# Mutations in a minibinder against an Enterococcus DUF4430 protein

The target was a DUF4430 domain-containing protein from Enterococcus.

Target sequence: MKKKWLIAVSSLIMGGVLSACSTGNDKQMADTSQAGTTTTSEAQKLLVTIEIKEDGKQLVEKNIQVPVGTSVFDALKDSFEIKDDKGFITEIDGKSQDETAGKYWMYTVNGAEATVGAKDYVLNDKDTVVFELSSM

Starting binder sequence: SNYEYLAKKVGGEKGKMILMVDRIFKKMRKAMRKMYKEMVKEIEKANKGDSKKADDEIGNLPYLLILGLKRLKRVERKMILEIAQ

All structures and binding effects here were computed rather than measured, and they may be mistaken.

## p.Glu82Gln

My read on p.Glu82Gln, from the prediction, was a probable loss in affinity. The position lay near the end of binder helix 3, where neither glutamate nor glutamine kept hold of the target. Removing the charge came with a change in pose, but the contacts did not explain the loss. The starting binder remained the parent sequence.

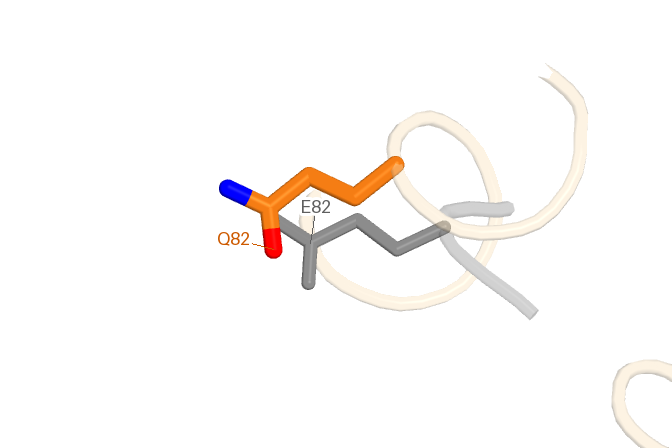
The site of p.Glu82Gln, with the old side chain gray and the new one orange; target residues, blue in close-ups, are too distant to appear. The close-ups each come from a single predicted structure, whose polar contacts are dashed; the discussion ignores those that don't recur across predictions.

## p.Lys70Phe

Predicted binding to the target, given p.Lys70Phe, rose. The lysine, on helix 3, had formed a salt bridge with target Glu113. The binder resettled with the phenylalanine against target Tyr104, Met106, Ser135 and Met136. Covering this largely nonpolar patch was probably worth more than an ion pair competing with water. The mutation entered the parent sequence.

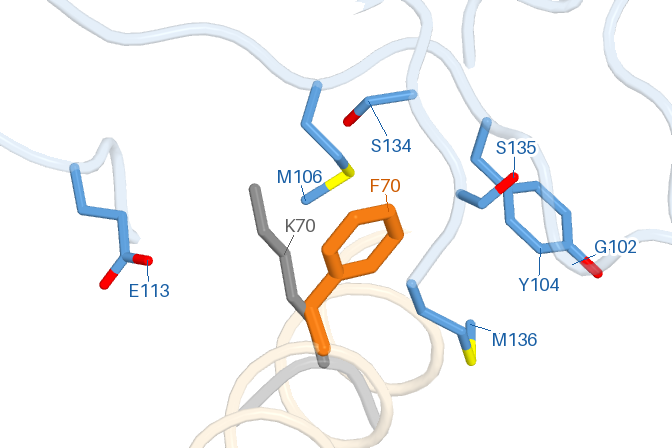
Binder p.Lys70Phe among target Tyr104, Met106, Glu113, Ser135 and Met136.

## p.Glu44Lys

Introducing p.Glu44Lys gave a steep decline in predicted binding. Glu44, on binder helix 2, had only grazed target Lys86, and the mutant could not be placed reliably on the target. Repulsion between the lysines was a plausible cause, though there was no trustworthy structure to check it against. Glutamate stayed.

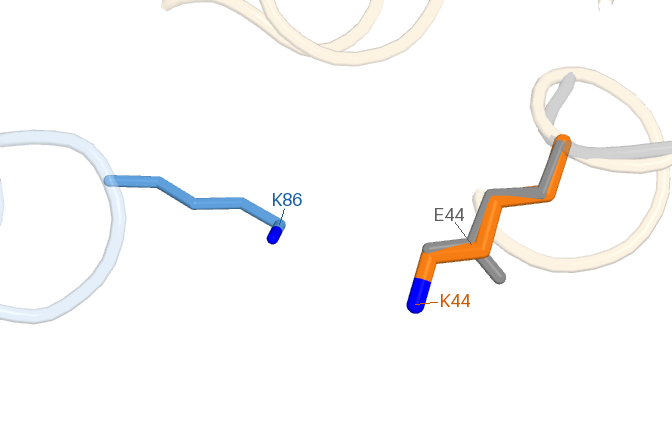
Binder p.Glu44Lys near target Lys86, with the mutant superimposed on the parent's pose.

## p.Leu69Met

I read the prediction for p.Leu69Met as probably no real difference. Leucine and methionine both rested against target Met136 from helix 3, suggesting that either medium-sized hydrophobic side chain could serve. The parent sequence kept leucine.

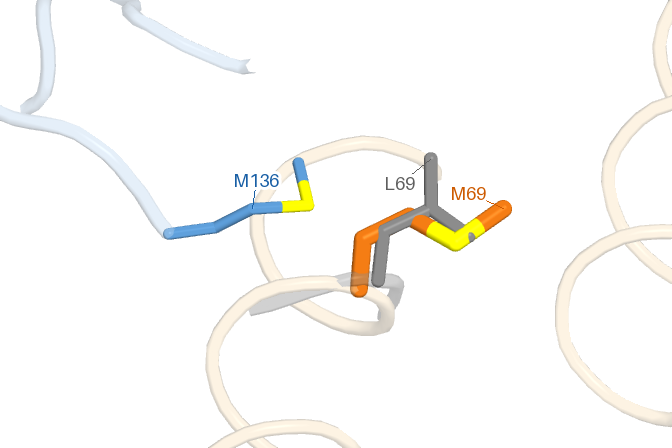
Binder p.Leu69Met beside target Met136.

## p.Pro62Lys

With p.Pro62Lys, computed binding rose sharply. The proline, on helix 3, had leaned on target Phe88. Lysine preserved that contact and added a salt bridge to target Glu99, a pairing well suited to a long hydrocarbon stem with a charged tip.

The surroundings changed too. Binder Asp56 gained a salt bridge to target Lys119, binder Tyr63 a hydrogen bond to the backbone of target Tyr107, and binder Phe70 a contact with target Ser134. Meanwhile, binder Asp55 lost its salt bridge to target Lys86, and binder Asn60 lost its contact with target Val116 and hydrogen bond to target Asp120. The gain may therefore have reflected both the new charge and a backbone freed from proline. Lys62 joined Phe70 in the parent sequence.

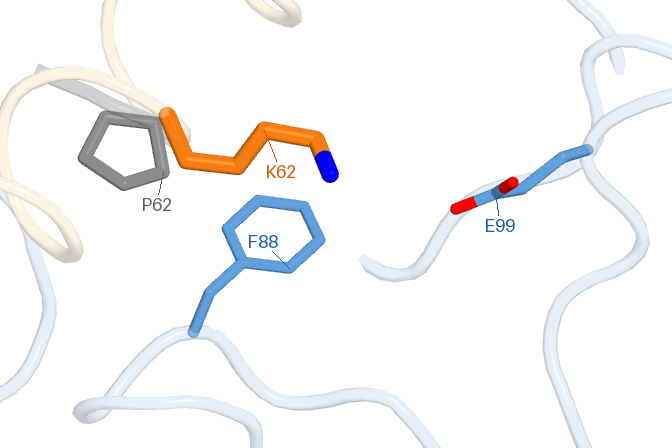
Binder p.Pro62Lys with target Phe88 and Glu99, the earlier binder superimposed on the new pose.

## p.Tyr63Arg

Putting in p.Tyr63Arg brought a large decline in modelled binding. From helix 3, the tyrosine had nestled among target Phe88, Met106, Tyr107 and the loop from Ala114 to Gly117, hydrogen bonding to the backbones of Tyr107 and Ala114. Arginine merely skimmed Phe88 and part of that loop. The salt bridge from binder Asp56 to target Lys119 also went, as did the contact between binder Leu67 and target Thr115. A flexible, charged side chain apparently could not replace the ring in this pocket, and tyrosine was retained.

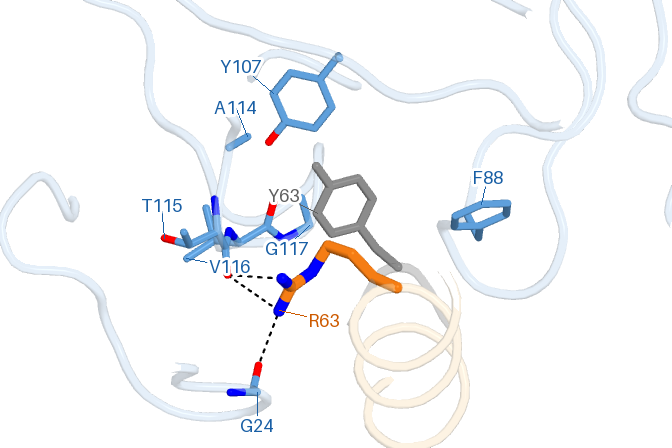
Binder p.Tyr63Arg with target Phe88, Tyr107 and Ala114 through Gly117.

## p.Tyr63Phe

For p.Tyr63Phe, my reading was that predicted affinity hardly moved. Phenylalanine met the same target residues as tyrosine but lacked the hydroxyl for the backbone hydrogen bonds. In the adjusted pose, binder Leu67 reached target Glu113, while binder Phe70 left target Ser134. Taken with the arginine mutant, this suggested that the aromatic ring mattered more than the hydrogen bonds. The parent sequence kept tyrosine.

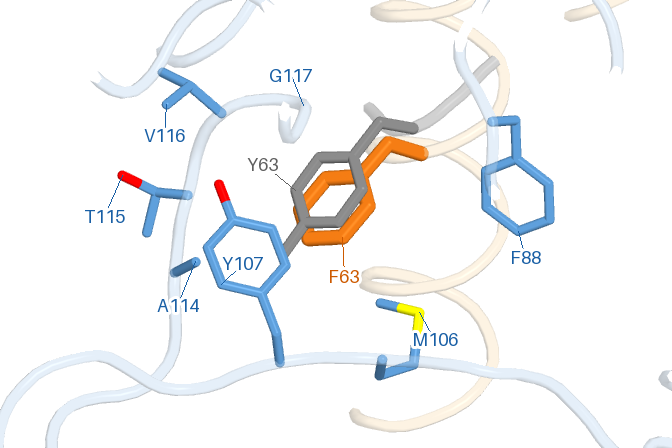
Binder p.Tyr63Phe with target Phe88, Met106, Tyr107 and Ala114 through Gly117.

## p.Gly68Tyr

Expected binding, given p.Gly68Tyr, stayed level. The glycine on helix 3 had been just within reach of target Val17, whereas tyrosine lay against target Gly16 in an altered pose. That contact seemed to offer little net return for the added bulk, and the mutation was left out.

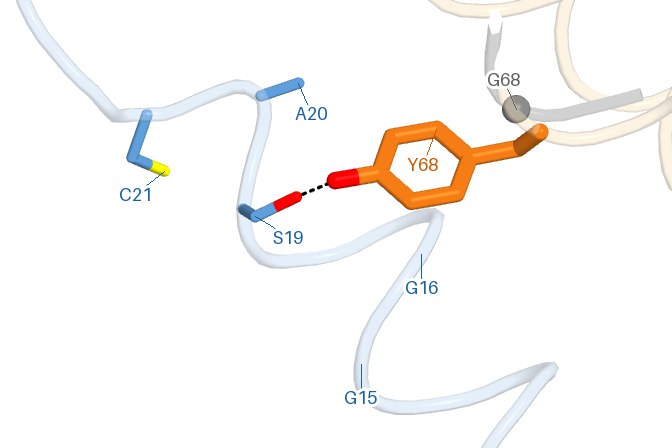
Binder p.Gly68Tyr near target Gly15, Gly16, Ser19, Ala20 and Cys21.

## p.Val21Thr

Introducing p.Val21Thr produced no real shift in predicted binding. Neither valine nor the similarly shaped, more polar threonine made a lasting contact with the target from this helix 2 position. Valine stayed.

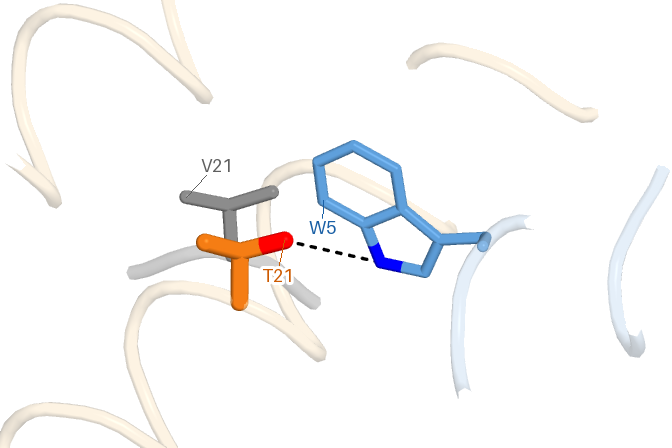
Binder p.Val21Thr with target Trp5.

## p.Ile24Met

My take on p.Ile24Met was probably no difference in computed affinity. It exchanged a branched hydrophobic side chain on helix 2 for a more flexible one, and neither engaged the target consistently. It was not carried forward.

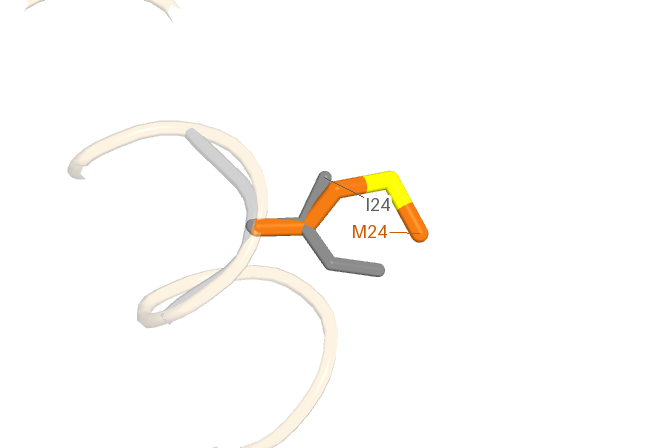
Binder p.Ile24Met, with the earlier binder superimposed on the new pose and no target residue near enough to show.

## p.Ile66Ala

Predicted binding dropped with p.Ile66Ala. The isoleucine, on helix 3, had fitted against Phe88, Tyr104 and Met106 on the target's strands. Alanine still touched the aromatic residues but fell short of Met106.

The binder moved, its Lys62 trading target Glu99 for Asp85 and its Leu61 picking up target Trp5. Binder Tyr63 lost its hydrogen bond to target Tyr107, and binder Leu69 came away from target Met136. I inferred that isoleucine's bulk both covered nonpolar surface and helped seat the helix. It remained in the parent sequence.

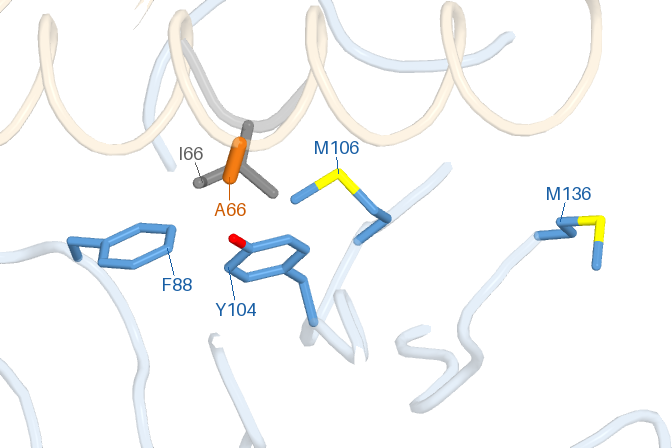
Binder p.Ile66Ala with target Phe88, Tyr104, Met106 and Met136.

## p.Phe25Val

Making p.Phe25Val yielded essentially unchanged binding in the model. The binder sat differently, but neither side chain at this helix 2 position held a persistent target contact, which may be why the ring was dispensable. The mutant was set aside.

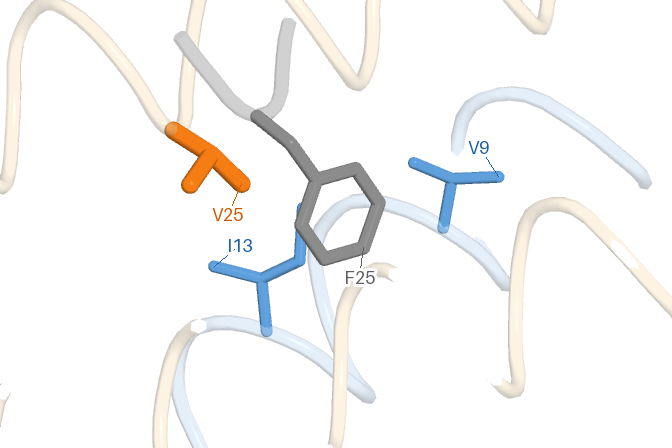
Binder p.Phe25Val with target Val9 and Ile13.

## p.Leu72Val

I took p.Leu72Val to be about neutral for predicted affinity. This helix 3 leucine had touched target Val17 in the starting complex, but it had no stable partner in the current parent, and neither did valine. Elsewhere, binder Arg33 gained a hydrogen bond to target Tyr104 and binder Phe70 lost touch with target Ser134, with no evident net effect. Leucine was kept.

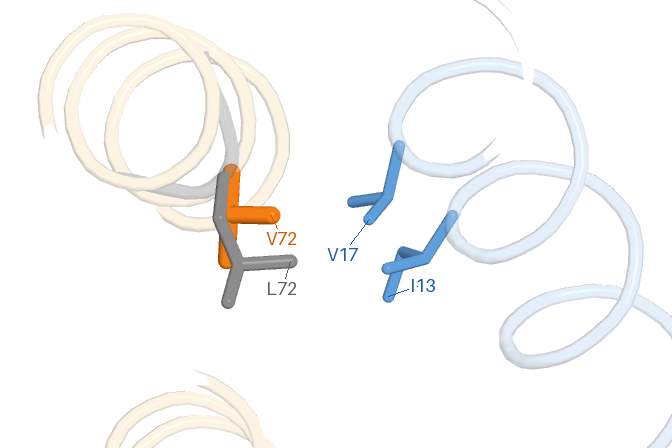
Binder p.Leu72Val with target Ile13 and Val17.

## p.Met17Phe

Modelled binding, given p.Met17Phe, held level. The methionine on helix 2 had no regular target partner, while phenylalanine met target Trp5 as the binder repositioned. Aromatic rings often pair favorably, but this contact near the target's N-terminus appeared to add little. The parent sequence was unchanged.

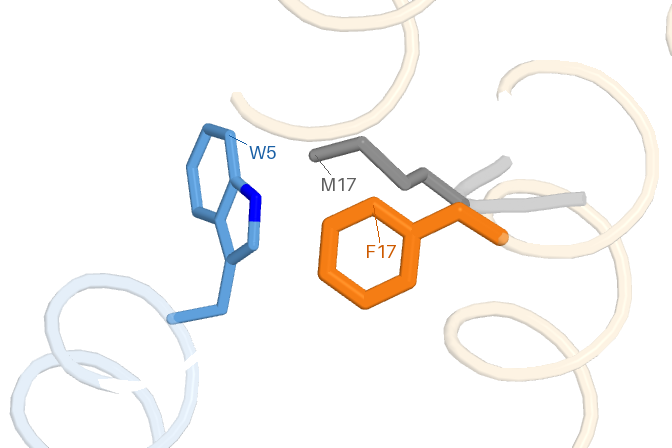
Binder p.Met17Phe beside target Trp5.

## p.Gly68Ala

Introducing p.Gly68Ala led to no appreciable shift in computed binding. The pose changed, and a glancing contact with target Val17 gave way to an equally faint one with target Leu18. Since tyrosine had also been neutral, side-chain size seemed to matter little here. Glycine stayed.

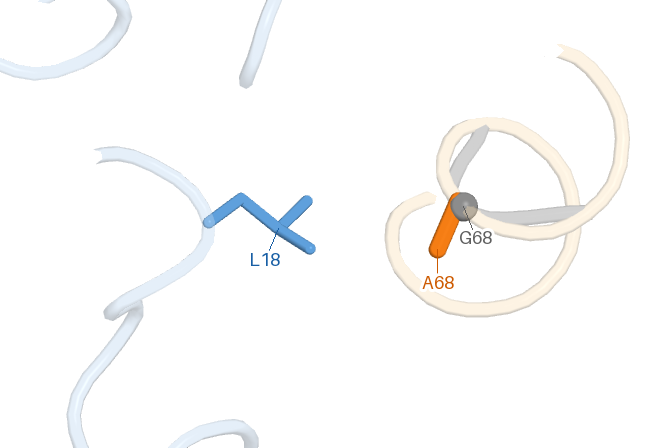
Binder p.Gly68Ala near target Leu18, with the earlier binder superimposed on the new pose.

## p.Lys73Ala

My read on p.Lys73Ala was probably no real change in predicted affinity. Alanine maintained the contact that lysine had made from helix 3 to target Met136, so neither the charge nor the long side chain seemed necessary. The mutation was not adopted.

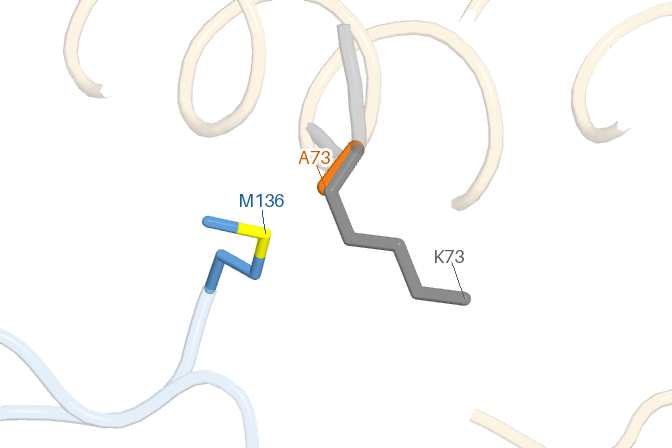
Binder p.Lys73Ala beside target Met136, with the earlier binder superimposed on the new pose.

## The resulting binder and the target's preferences

The best design carried p.Pro62Lys and p.Lys70Phe. It was predicted to bind far better than the starting binder, and its interface was modelled with confidence.

Final binder sequence: SNYEYLAKKVGGEKGKMILMVDRIFKKMRKAMRKMYKEMVKEIEKANKGDSKKADDEIGNLKYLLILGLFRLKRVERKMILEIAQ

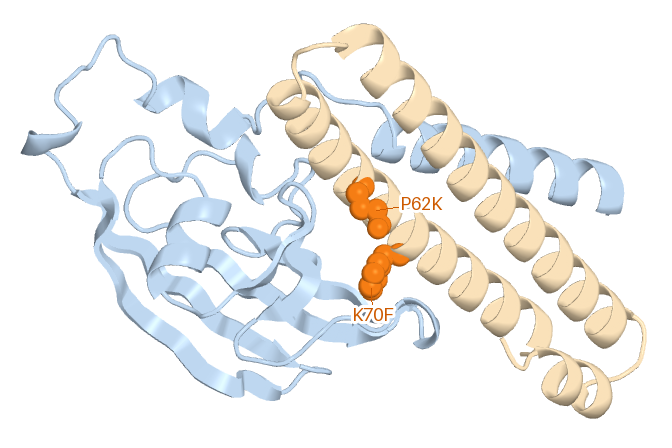
The whole final complex, with the target pale blue, the binder pale orange and the side chains from p.Pro62Lys and p.Lys70Phe as orange spheres.

The predictions favored a binder whose helix 3 laid a nonpolar face across target Phe88, Tyr104, Met106 and Met136. That meant an aromatic ring at binder position 63, either tyrosine or phenylalanine, a bulky hydrophobic residue such as isoleucine at 66, and phenylalanine over lysine at 70. At binder position 62 they favored lysine, which could lie along target Phe88 while reaching Glu99. Salt bridges from binder Asp56 to target Lys119, and from binder Arg71 and Arg74 to target Glu113, accompanied this core, although those residues were never mutated.

The changes to avoid, by these predictions, were arginine at binder position 63, truncation to alanine at 66, charge reversal at 44 and, for unclear reasons, glutamine at 82. The substitutions tried at binder positions 17, 21, 24, 25, 68, 69, 72 and 73 made little difference. New contacts with the target's N-terminal stretch brought no predicted benefit, and the gains came around the hydrophobic patch on its strands, with close nonpolar packing and a complementary charge alongside.